Fitting an antibody to a charged helical surface

How does a binder hold on to a surface where acids and bases sit side by side? The target here is a DUF6457 domain-containing protein from Micrococcales, and the sequence shown may be only one domain of it. Its mostly helical site mixes the acids E35, D39, D59, D63 and D101 with the basic residues R62 and R70, plus H66. Small greasy spots such as L34, L58 and L108 lie among them. A side chain that suits one residue may therefore repel its neighbor.

No laboratory measurements are used: the structures and the effects on binding are all computational predictions.

Target: MGGCPRAGPPPGRGCGTGARRHPGRQQEATMTNLERWVDALASDLDLDPEVVDIGALLDLARDAAHGIERPAAPLTTFVAGYVAGLAAHDGSGRTVQDVLDRTAELALAWTPEPELPGTAAQAETQD

The binder is an antibody Fv. H: marks its heavy chain and L: its light chain, each numbered sequentially, and residues without a prefix belong to the target. CDRs are the loops that usually make contact.

Starting design: VH: QVQLVQSGAEVKKPGSSVKVSCKASGGTSNSPGTSWVRQAPGQGLEWMGGIREFFDLANYAQKFQGRVTITADESTSTAYMELSSLRSEDTAVYYCARRGGRGRSRNALGVWGQGTMVTVSS VL: QSVLTQPPSVSGAPGQRVTISCTGGNSNIGAGNAVHWYQQLPGAAPKLLIYGNSNRASGVPDRFSGSQSGTSASLAITGLQADDEADYYCQSNDKRTSNKFFGGGTQLTVL

The predicted pose of the binder on its target:
Amino acid sequence: MGGCPRAGPPPGRGCGTGARRHPGRQQEATMTNLERWVDALASDLDLDPEVVDIGALLDLARDAAHGIERPAAPLTTFVAGYVAGLAAHDGSGRTVQDVLDRTAELALAWTPEPELPGTAAQAETQD
Amino acid sequence: QVQLVQSGAEVKKPGSSVKVSCKASGGTSNSPGTSWVRQAPGQGLEWMGGIREFFDLANYAQKFQGRVTITADESTSTAYMELSSLRSEDTAVYYCARRGGRGRSRNALGVWGQGTMVTVSS
Amino acid sequence: QSVLTQPPSVSGAPGQRVTISCTGGNSNIGAGNAVHWYQQLPGAAPKLLIYGNSNRASGVPDRFSGSQSGTSASLAITGLQADDEADYYCQSNDKRTSNKFFGGGTQLTVL
Repeated sequence: MGGCPRAGPPPGRGCGTGARRHPGRQQEATMTNLERWVDALASDLDLDPEVVDIGALLDLARDAAHGIERPAAPLTTFVAGYVAGLAAHDGSGRTVQDVLDRTAELALAWTPEPELPGTAAQAETQD
Repeated sequence: QVQLVQSGAEVKKPGSSVKVSCKASGGTSNSPGTSWVRQAPGQGLEWMGGIREFFDLANYAQKFQGRVTITADESTSTAYMELSSLRSEDTAVYYCARRGGRGRSRNALGVWGQGTMVTVSS
Repeated sequence: QSVLTQPPSVSGAPGQRVTISCTGGNSNIGAGNAVHWYQQLPGAAPKLLIYGNSNRASGVPDRFSGSQSGTSASLAITGLQADDEADYYCQSNDKRTSNKFFGGGTQLTVL
């Protein structure tokens, strides 16, 4: 059962009780399910789940998808998370939110592929 | 820029449901999210839930979990809030509001609809 | 009970300064979650005044200002005018889910 730590306290009741009824259909995406996923992931990876701002990350993913293209969403969120982790220990004082905000600014300012080589003179038509 | 126009007032009986619409016009079509907030007569504002339309992902205040369903139809730029099992204390004005999606405006409710009065009485 | 506590009412004379407090706890304002402020004139929908603790929304005069310290936030209104008579709400959110919550509201009376 995912999420049961090997080295933690003895498993309590209900650890991995997938014996509950199985839904007969696909489950919709929900914030509650995302919270549980992040909790399980953070537990396994030894991360404080409170550093994960799900809402802010979803907003960044949207900005990346819109500003660059949909596959940029996972790339952008990974880079921002990695930089935020480094920033926590580099003495800069940058918070996770600072990194996410800067990353969103960059995504929204992105100029899509130029139509022609050497189109710098036409840059005023970018987003 | 963006304007939110809500459906008209409704009178409902206890035990029934109500579905309020919120149509966005003007501005860009790329909504960061829509929230629903209600206000009972003489009372304060109460957040009910919201939707991130881009992800079709709704989130709800615990008080309304199980009774409220928030959806959106991007083809018509319209969000919907449906509240079921109505009681007299659900009598209120229901507002939709567009939230900010980035930076310091994230989670702020920047544009509001005009409100929809829902009266629940026998 | 509201997660965010506001005084039920405040009052001031024209031209004076008033402040409205919004007190939360270590799990919201104290954790760095932003506070937003709304004005609701009688009979009207709420209107955003201040976002992200201290940033004025478009068209809001600079006599409205916001601040945050510790587990509390404050809205200040200087040069009080009769048209400022309204209800004022603070709002914050749960960081992980973006679930939002309002303070109980403050009725401002201009005497």

In the starting model, H:R52, H:R99 and H:R106 all form salt bridges with D59. H:F54 and H:F55 supply aromatic packing, and L:R96 pairs with D39. Each mutant below is compared with the best design so far, and replaces it only if it ranks higher.

What if two of the arginines facing D59 change together, through the swaps H:R52H in CDR-H2 and H:R99N in CDR-H3? H:R52 packs on G55 and L58, and its side chain bonds to the backbone of G55 as well as to D59. H:R99 offers just its salt bridge with D59.

Result: the mutant ranks lower, and the starting design stays. H:H52 still hydrogen-bonds to D59 and packs on L58 and R62, but H:N99 has no steady contact. A likely reason is the loss of full positive charge beside D59, though the two swaps can't be separated here.

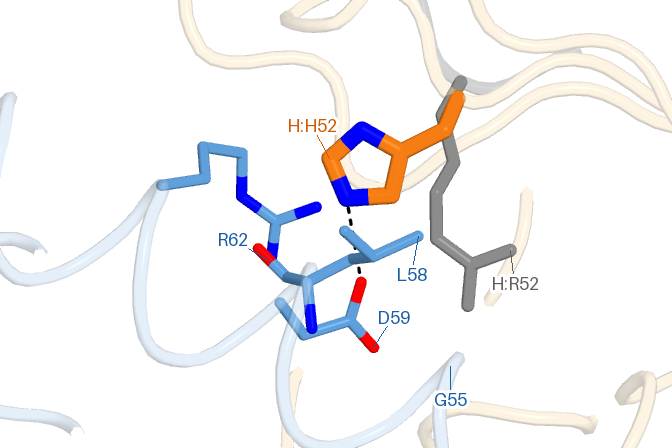
The swap H:R52H near target residues G55, L58, D59 and R62, with the old side chain gray, the new one orange and the target's residues blue. In every panel, a dashed line is a polar contact in that particular model; the description keeps to bonds found in a majority of the models.

How does CDR-H2 respond to H:F55G and H:A58Y, one swap removing an aromatic ring and the other adding one? H:F55 packs on L58, while H:A58 has no steady contact with the target.

Result: the pair is predicted to be strongly damaging, and the mutant is dropped. The model gives no trustworthy placement for it, so its new contacts can't be read. Losing the ring at H:55 may contribute, but so may the bulk added at H:58.

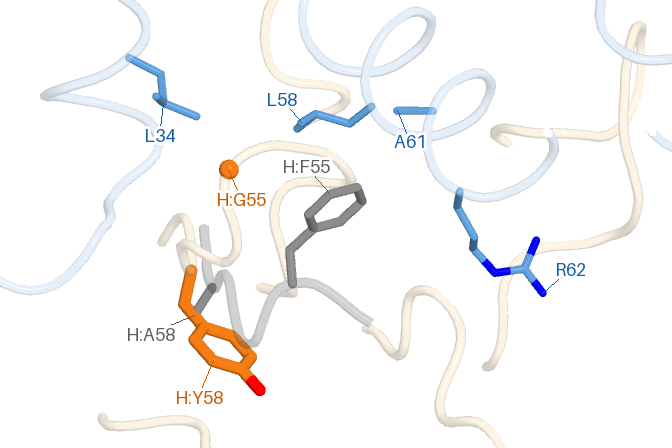
The swaps H:F55G and H:A58Y, laid onto the earlier design's pose, near target residues L34, L58, A61 and R62.

Does H:R106 in CDR-H3 need its charge? The swap is H:R106Y. The arginine forms salt bridges with D59 and D101, bonds to Q97, and packs on A56 and D59.

Result: the predicted effect is neutral, so the starting design is kept. H:Y106 packs on D59 and D63 and bonds to R62 and D63. Nearby, H:R104 gains salt bridges with D98 and D101, while H:R102 loses its own with D63. The gains may roughly offset the losses.

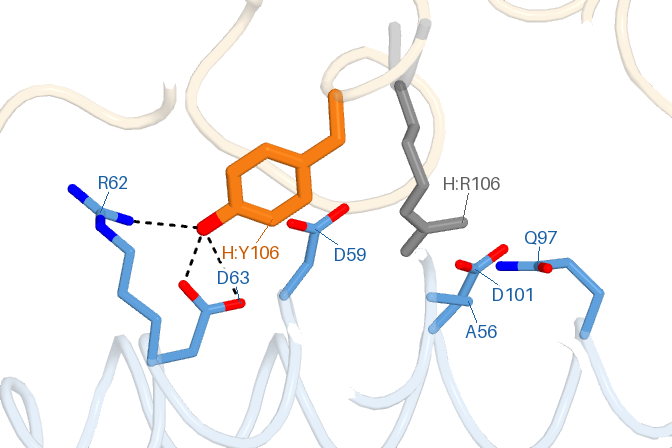
The swap H:R106Y near target residues A56, D59, R62, D63, Q97 and D101.

What does H:R99Y do when it is the only swap? The arginine's one listed contact is the salt bridge with D59.

Result: the swap is predicted to destabilize the complex, and it is not carried forward. H:Y99 only grazes D59, and H:N30 loses its contacts with H66. Tyrosine is uncharged and can't replace the salt bridge, which probably matters here.

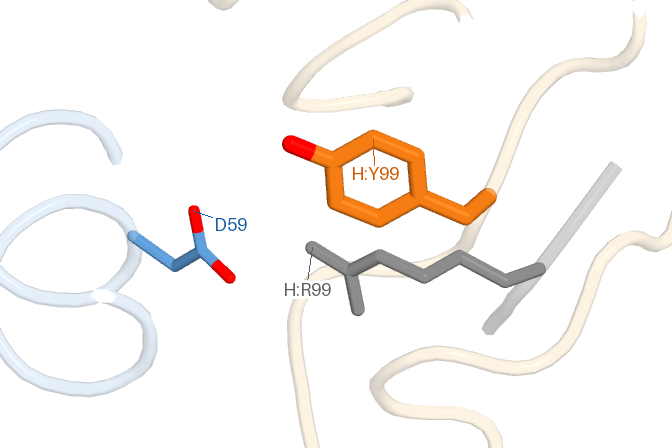
The swap H:R99Y near target residue D59.

Can one added hydroxyl group make a difference? H:F55Y keeps the ring that packs on L58 and makes its edge polar.

Result: the mutant ranks higher and becomes the best design so far. H:Y55 still packs on L58, and its side chain now also hydrogen-bonds to the backbone of L58 and R62. The likely benefit is polar contact gained without giving up the aromatic packing.

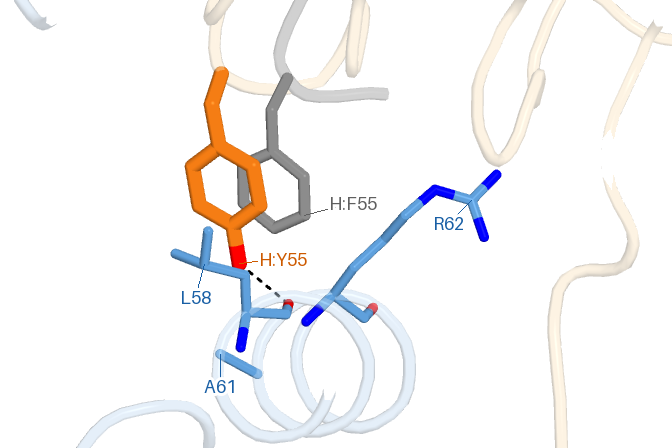
The swap H:F55Y near target residues L58, A61 and R62.

With H:Y55 in place, what follows from L:T97L in CDR-L3? The threonine makes only slight contact with M31 and E35.

Result: the swap is predicted to be advantageous, and it is carried forward. L:L97 packs on T32, E35 and I54, and the neighboring L:R96 adds a salt bridge with E35. A backbone bond from H:S31 to R62 is lost. Leucine's larger, greasier side chain probably covers more of this patch.

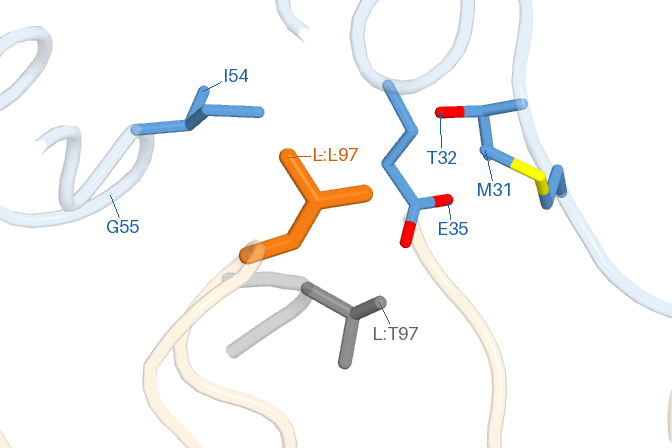
The swap L:T97L near target residues M31, T32, E35, I54 and G55.

Could an aromatic side chain stand in for the arginine at H:52? The swap is H:R52Y. In the best design so far, H:R52 packs on G55 and L58 and forms a salt bridge with D59.

Result: the mutant ranks lower, and H:R52 stays. H:Y52 has only faint contact with G55 and D59. H:R102 picks up a salt bridge with D63, but that does not rescue the ranking. The missing charge opposite D59 is a plausible cause.

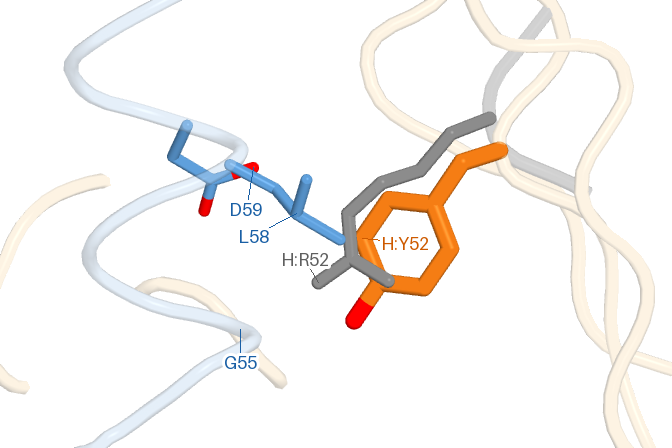
The swap H:R52Y near target residues G55, L58 and D59.

Is a bigger ring better at H:54? The swap is H:F54W. The phenylalanine, in CDR-H2, packs on R62, A65 and R70.

Result: the predicted effect is negative, and the phenylalanine is retained. H:W54 still packs on R62 and R70 but no longer on A65, and the side chain of H:N30 loses its bond to R62. The extra bulk may simply fit less well.

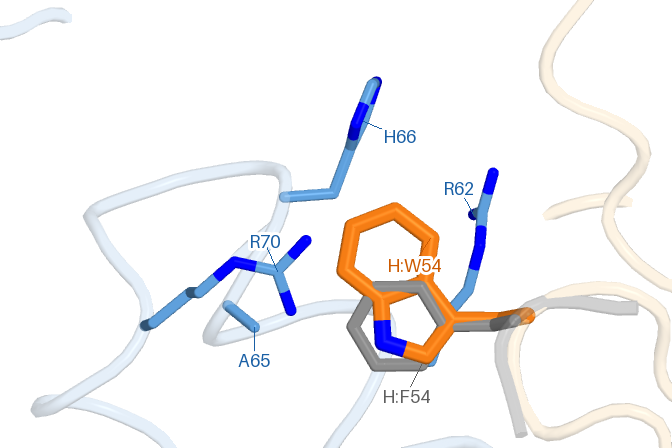
The swap H:F54W near target residues R62, A65, H66 and R70.

And what about a small, polar side chain at the same place? H:F54T replaces the same phenylalanine, with its packing on R62, A65 and R70.

Result: this swap, too, is predicted to be damaging, and it is set aside. H:T54 makes only weak contact with R62 and H66, and L:R96 loses some of its contacts with E35. Threonine is probably too small to replace the lost packing.

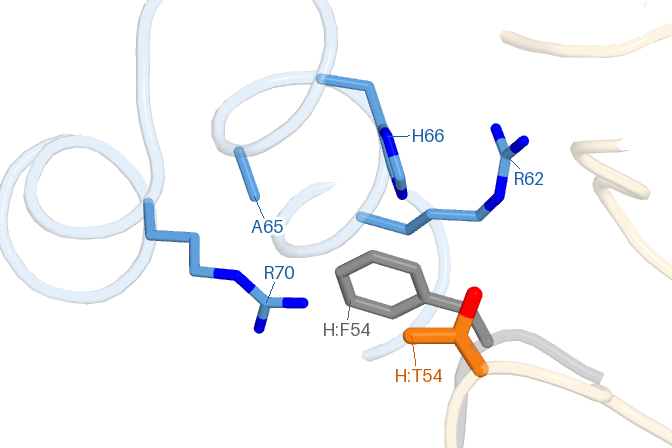
The swap H:F54T near target residues R62, A65, H66 and R70.

What if H:106 has no side chain at all? The swap is H:R106G. In the best design so far, this arginine packs on A56 and D59 and forms a salt bridge with D59.

Result: the swap is predicted to be tolerated, with no clear change in rank, so the best design so far stands. H:G106 hardly meets D59. Elsewhere, backbone bonds appear from H:S31 to R62 and from H:R104 to D101, and L:K95 packs on D53. These may make up for what is lost.

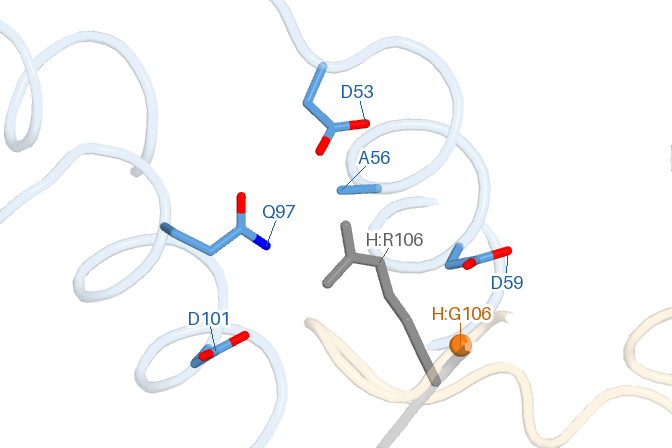
The swap H:R106G near target residues D53, A56, D59, Q97 and D101.

Will another positive side chain do at L:96? The swap is L:R96K. The arginine forms salt bridges with E35 and D39, packs on E35, bonds to its backbone, and makes backbone-to-backbone bonds with I54 and G55.

Result: the mutant ranks about level and is not adopted. L:K96 has only light contact with E28, M31 and E35, while the backbone of L:L97 gains a bond to E35. Lysine keeps the positive charge, which may help, but the contacts alone don't explain so small an effect.

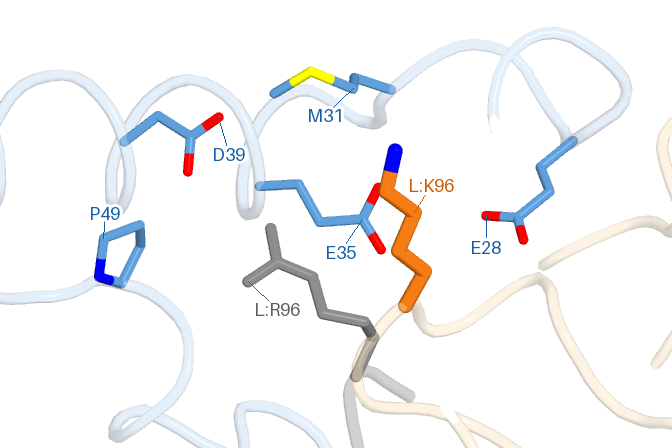
The swap L:R96K near target residues E28, M31, E35, D39 and P49.

What do H:N30D in CDR-H1 and L:K95R in CDR-L3 do together? H:N30 bonds to R62 and H66 and packs on H66. L:K95 lightly touches E50, D53, I54 and G55.

Result: the predicted effect is close to zero, and neither swap is kept. H:D30 forms a salt bridge with R62, and L:R95 forms one with D39. However, L:R96 loses its salt bridge with E35 and its backbone bond with I54. The new charge pairs may be offset by these losses.

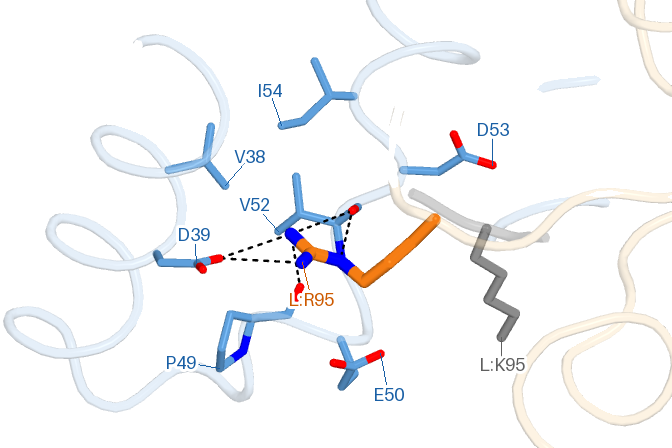
The swap L:K95R near target residues V38, D39, P49, E50, V52, D53 and I54.

What if the charge at H:52 is reversed? The swap H:R52D comes with L:S98G. H:R52 packs on G55 and L58 and forms a salt bridge with D59, and L:S98 brushes D53, G55 and A56.

Result: the mutant ranks far lower and is discarded. H:D52 finds a salt bridge with R62 but sits close to D59, acid near acid. That repulsion is a likely contributor, although L:S98G has not been tested alone.

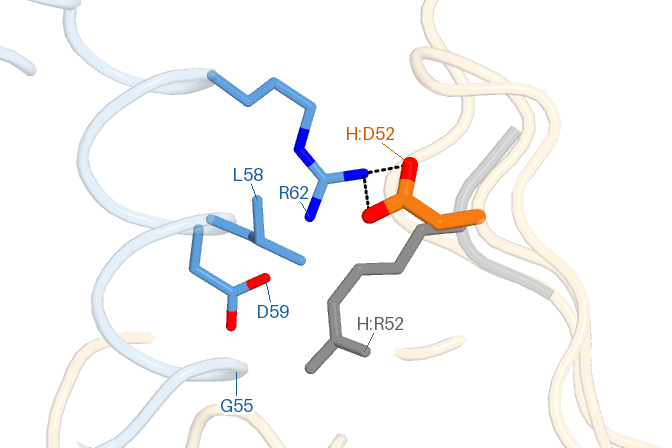
The swap H:R52D near target residues G55, L58, D59 and R62.

How do two acids in CDR-H1 fare, through the swaps H:N30E and H:P32D? H:N30 bonds to R62 and H66 and packs on H66, while H:P32 barely meets R62.

Result: the pair is predicted to stabilize the complex, and the mutant becomes the best design so far. H:E30 keeps a bond to H66 but loses those to R62. H:D32 packs on R62 and forms a salt bridge with it. Opposite charges near R62 plausibly help, though the two swaps are not separated.

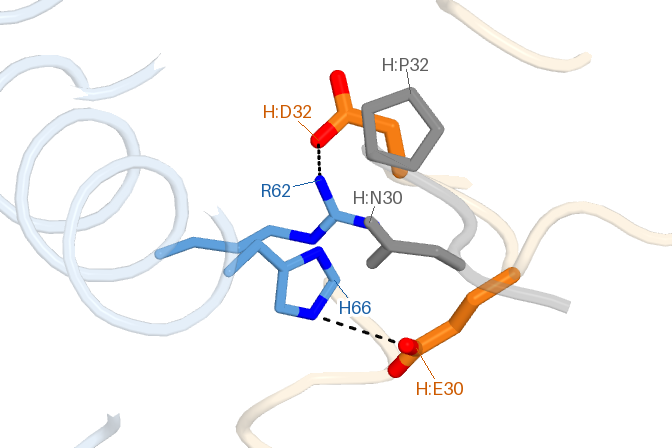
The swaps H:N30E and H:P32D near target residues R62 and H66.

This last mutant is the best overall. It carries H:F55Y, L:T97L, H:N30E and H:P32D, and is predicted to rank far above the starting design.

Final design: VH: QVQLVQSGAEVKKPGSSVKVSCKASGGTSESDGTSWVRQAPGQGLEWMGGIREFYDLANYAQKFQGRVTITADESTSTAYMELSSLRSEDTAVYYCARRGGRGRSRNALGVWGQGTMVTVSS VL: QSVLTQPPSVSGAPGQRVTISCTGGNSNIGAGNAVHWYQQLPGAAPKLLIYGNSNRASGVPDRFSGSQSGTSASLAITGLQADDEADYYCQSNDKRLSNKFFGGGTQLTVL

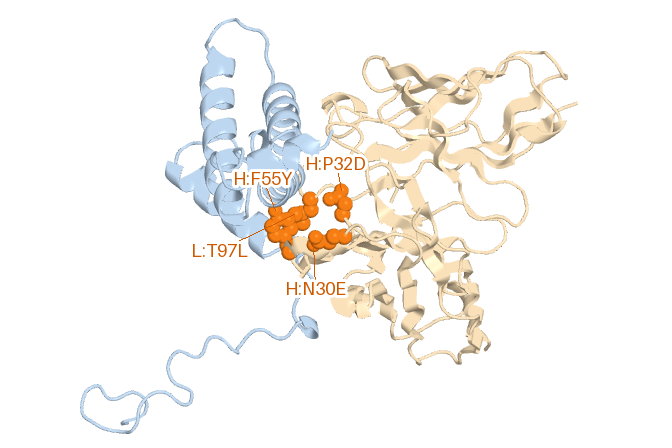
The whole final complex, with the target pale blue, the binder pale orange, and the side chains that differ from the start shown as orange spheres.

What does this target want from a binder? Around D59, the predictions favor arginine at H:52 and H:99. Every mutant that replaces either one ranks lower, and the acid at H:52 belongs to one of the worst. At H:54 they favor phenylalanine, since both a larger ring and a small polar side chain rank lower. At H:55 they favor tyrosine, which combines packing on L58 with polar contact. At L:97, a greasy leucine is preferred to threonine.

Near R62 and H66, acids at H:30 and H:32 look favorable as a pair. An acid at H:30 is no guarantee, since H:N30D alongside L:K95R brings no gain. H:106 appears tolerant, and L:96 accepts lysine, so a long list of contacts does not prove that a residue is essential.

What should be avoided? The predictions advise against removing positive charge opposite D59, placing an acid there, or giving up the aromatic packing at H:54. Combining glycine at H:55 with tyrosine at H:58 also looks unwise, though which of the two does the harm remains open.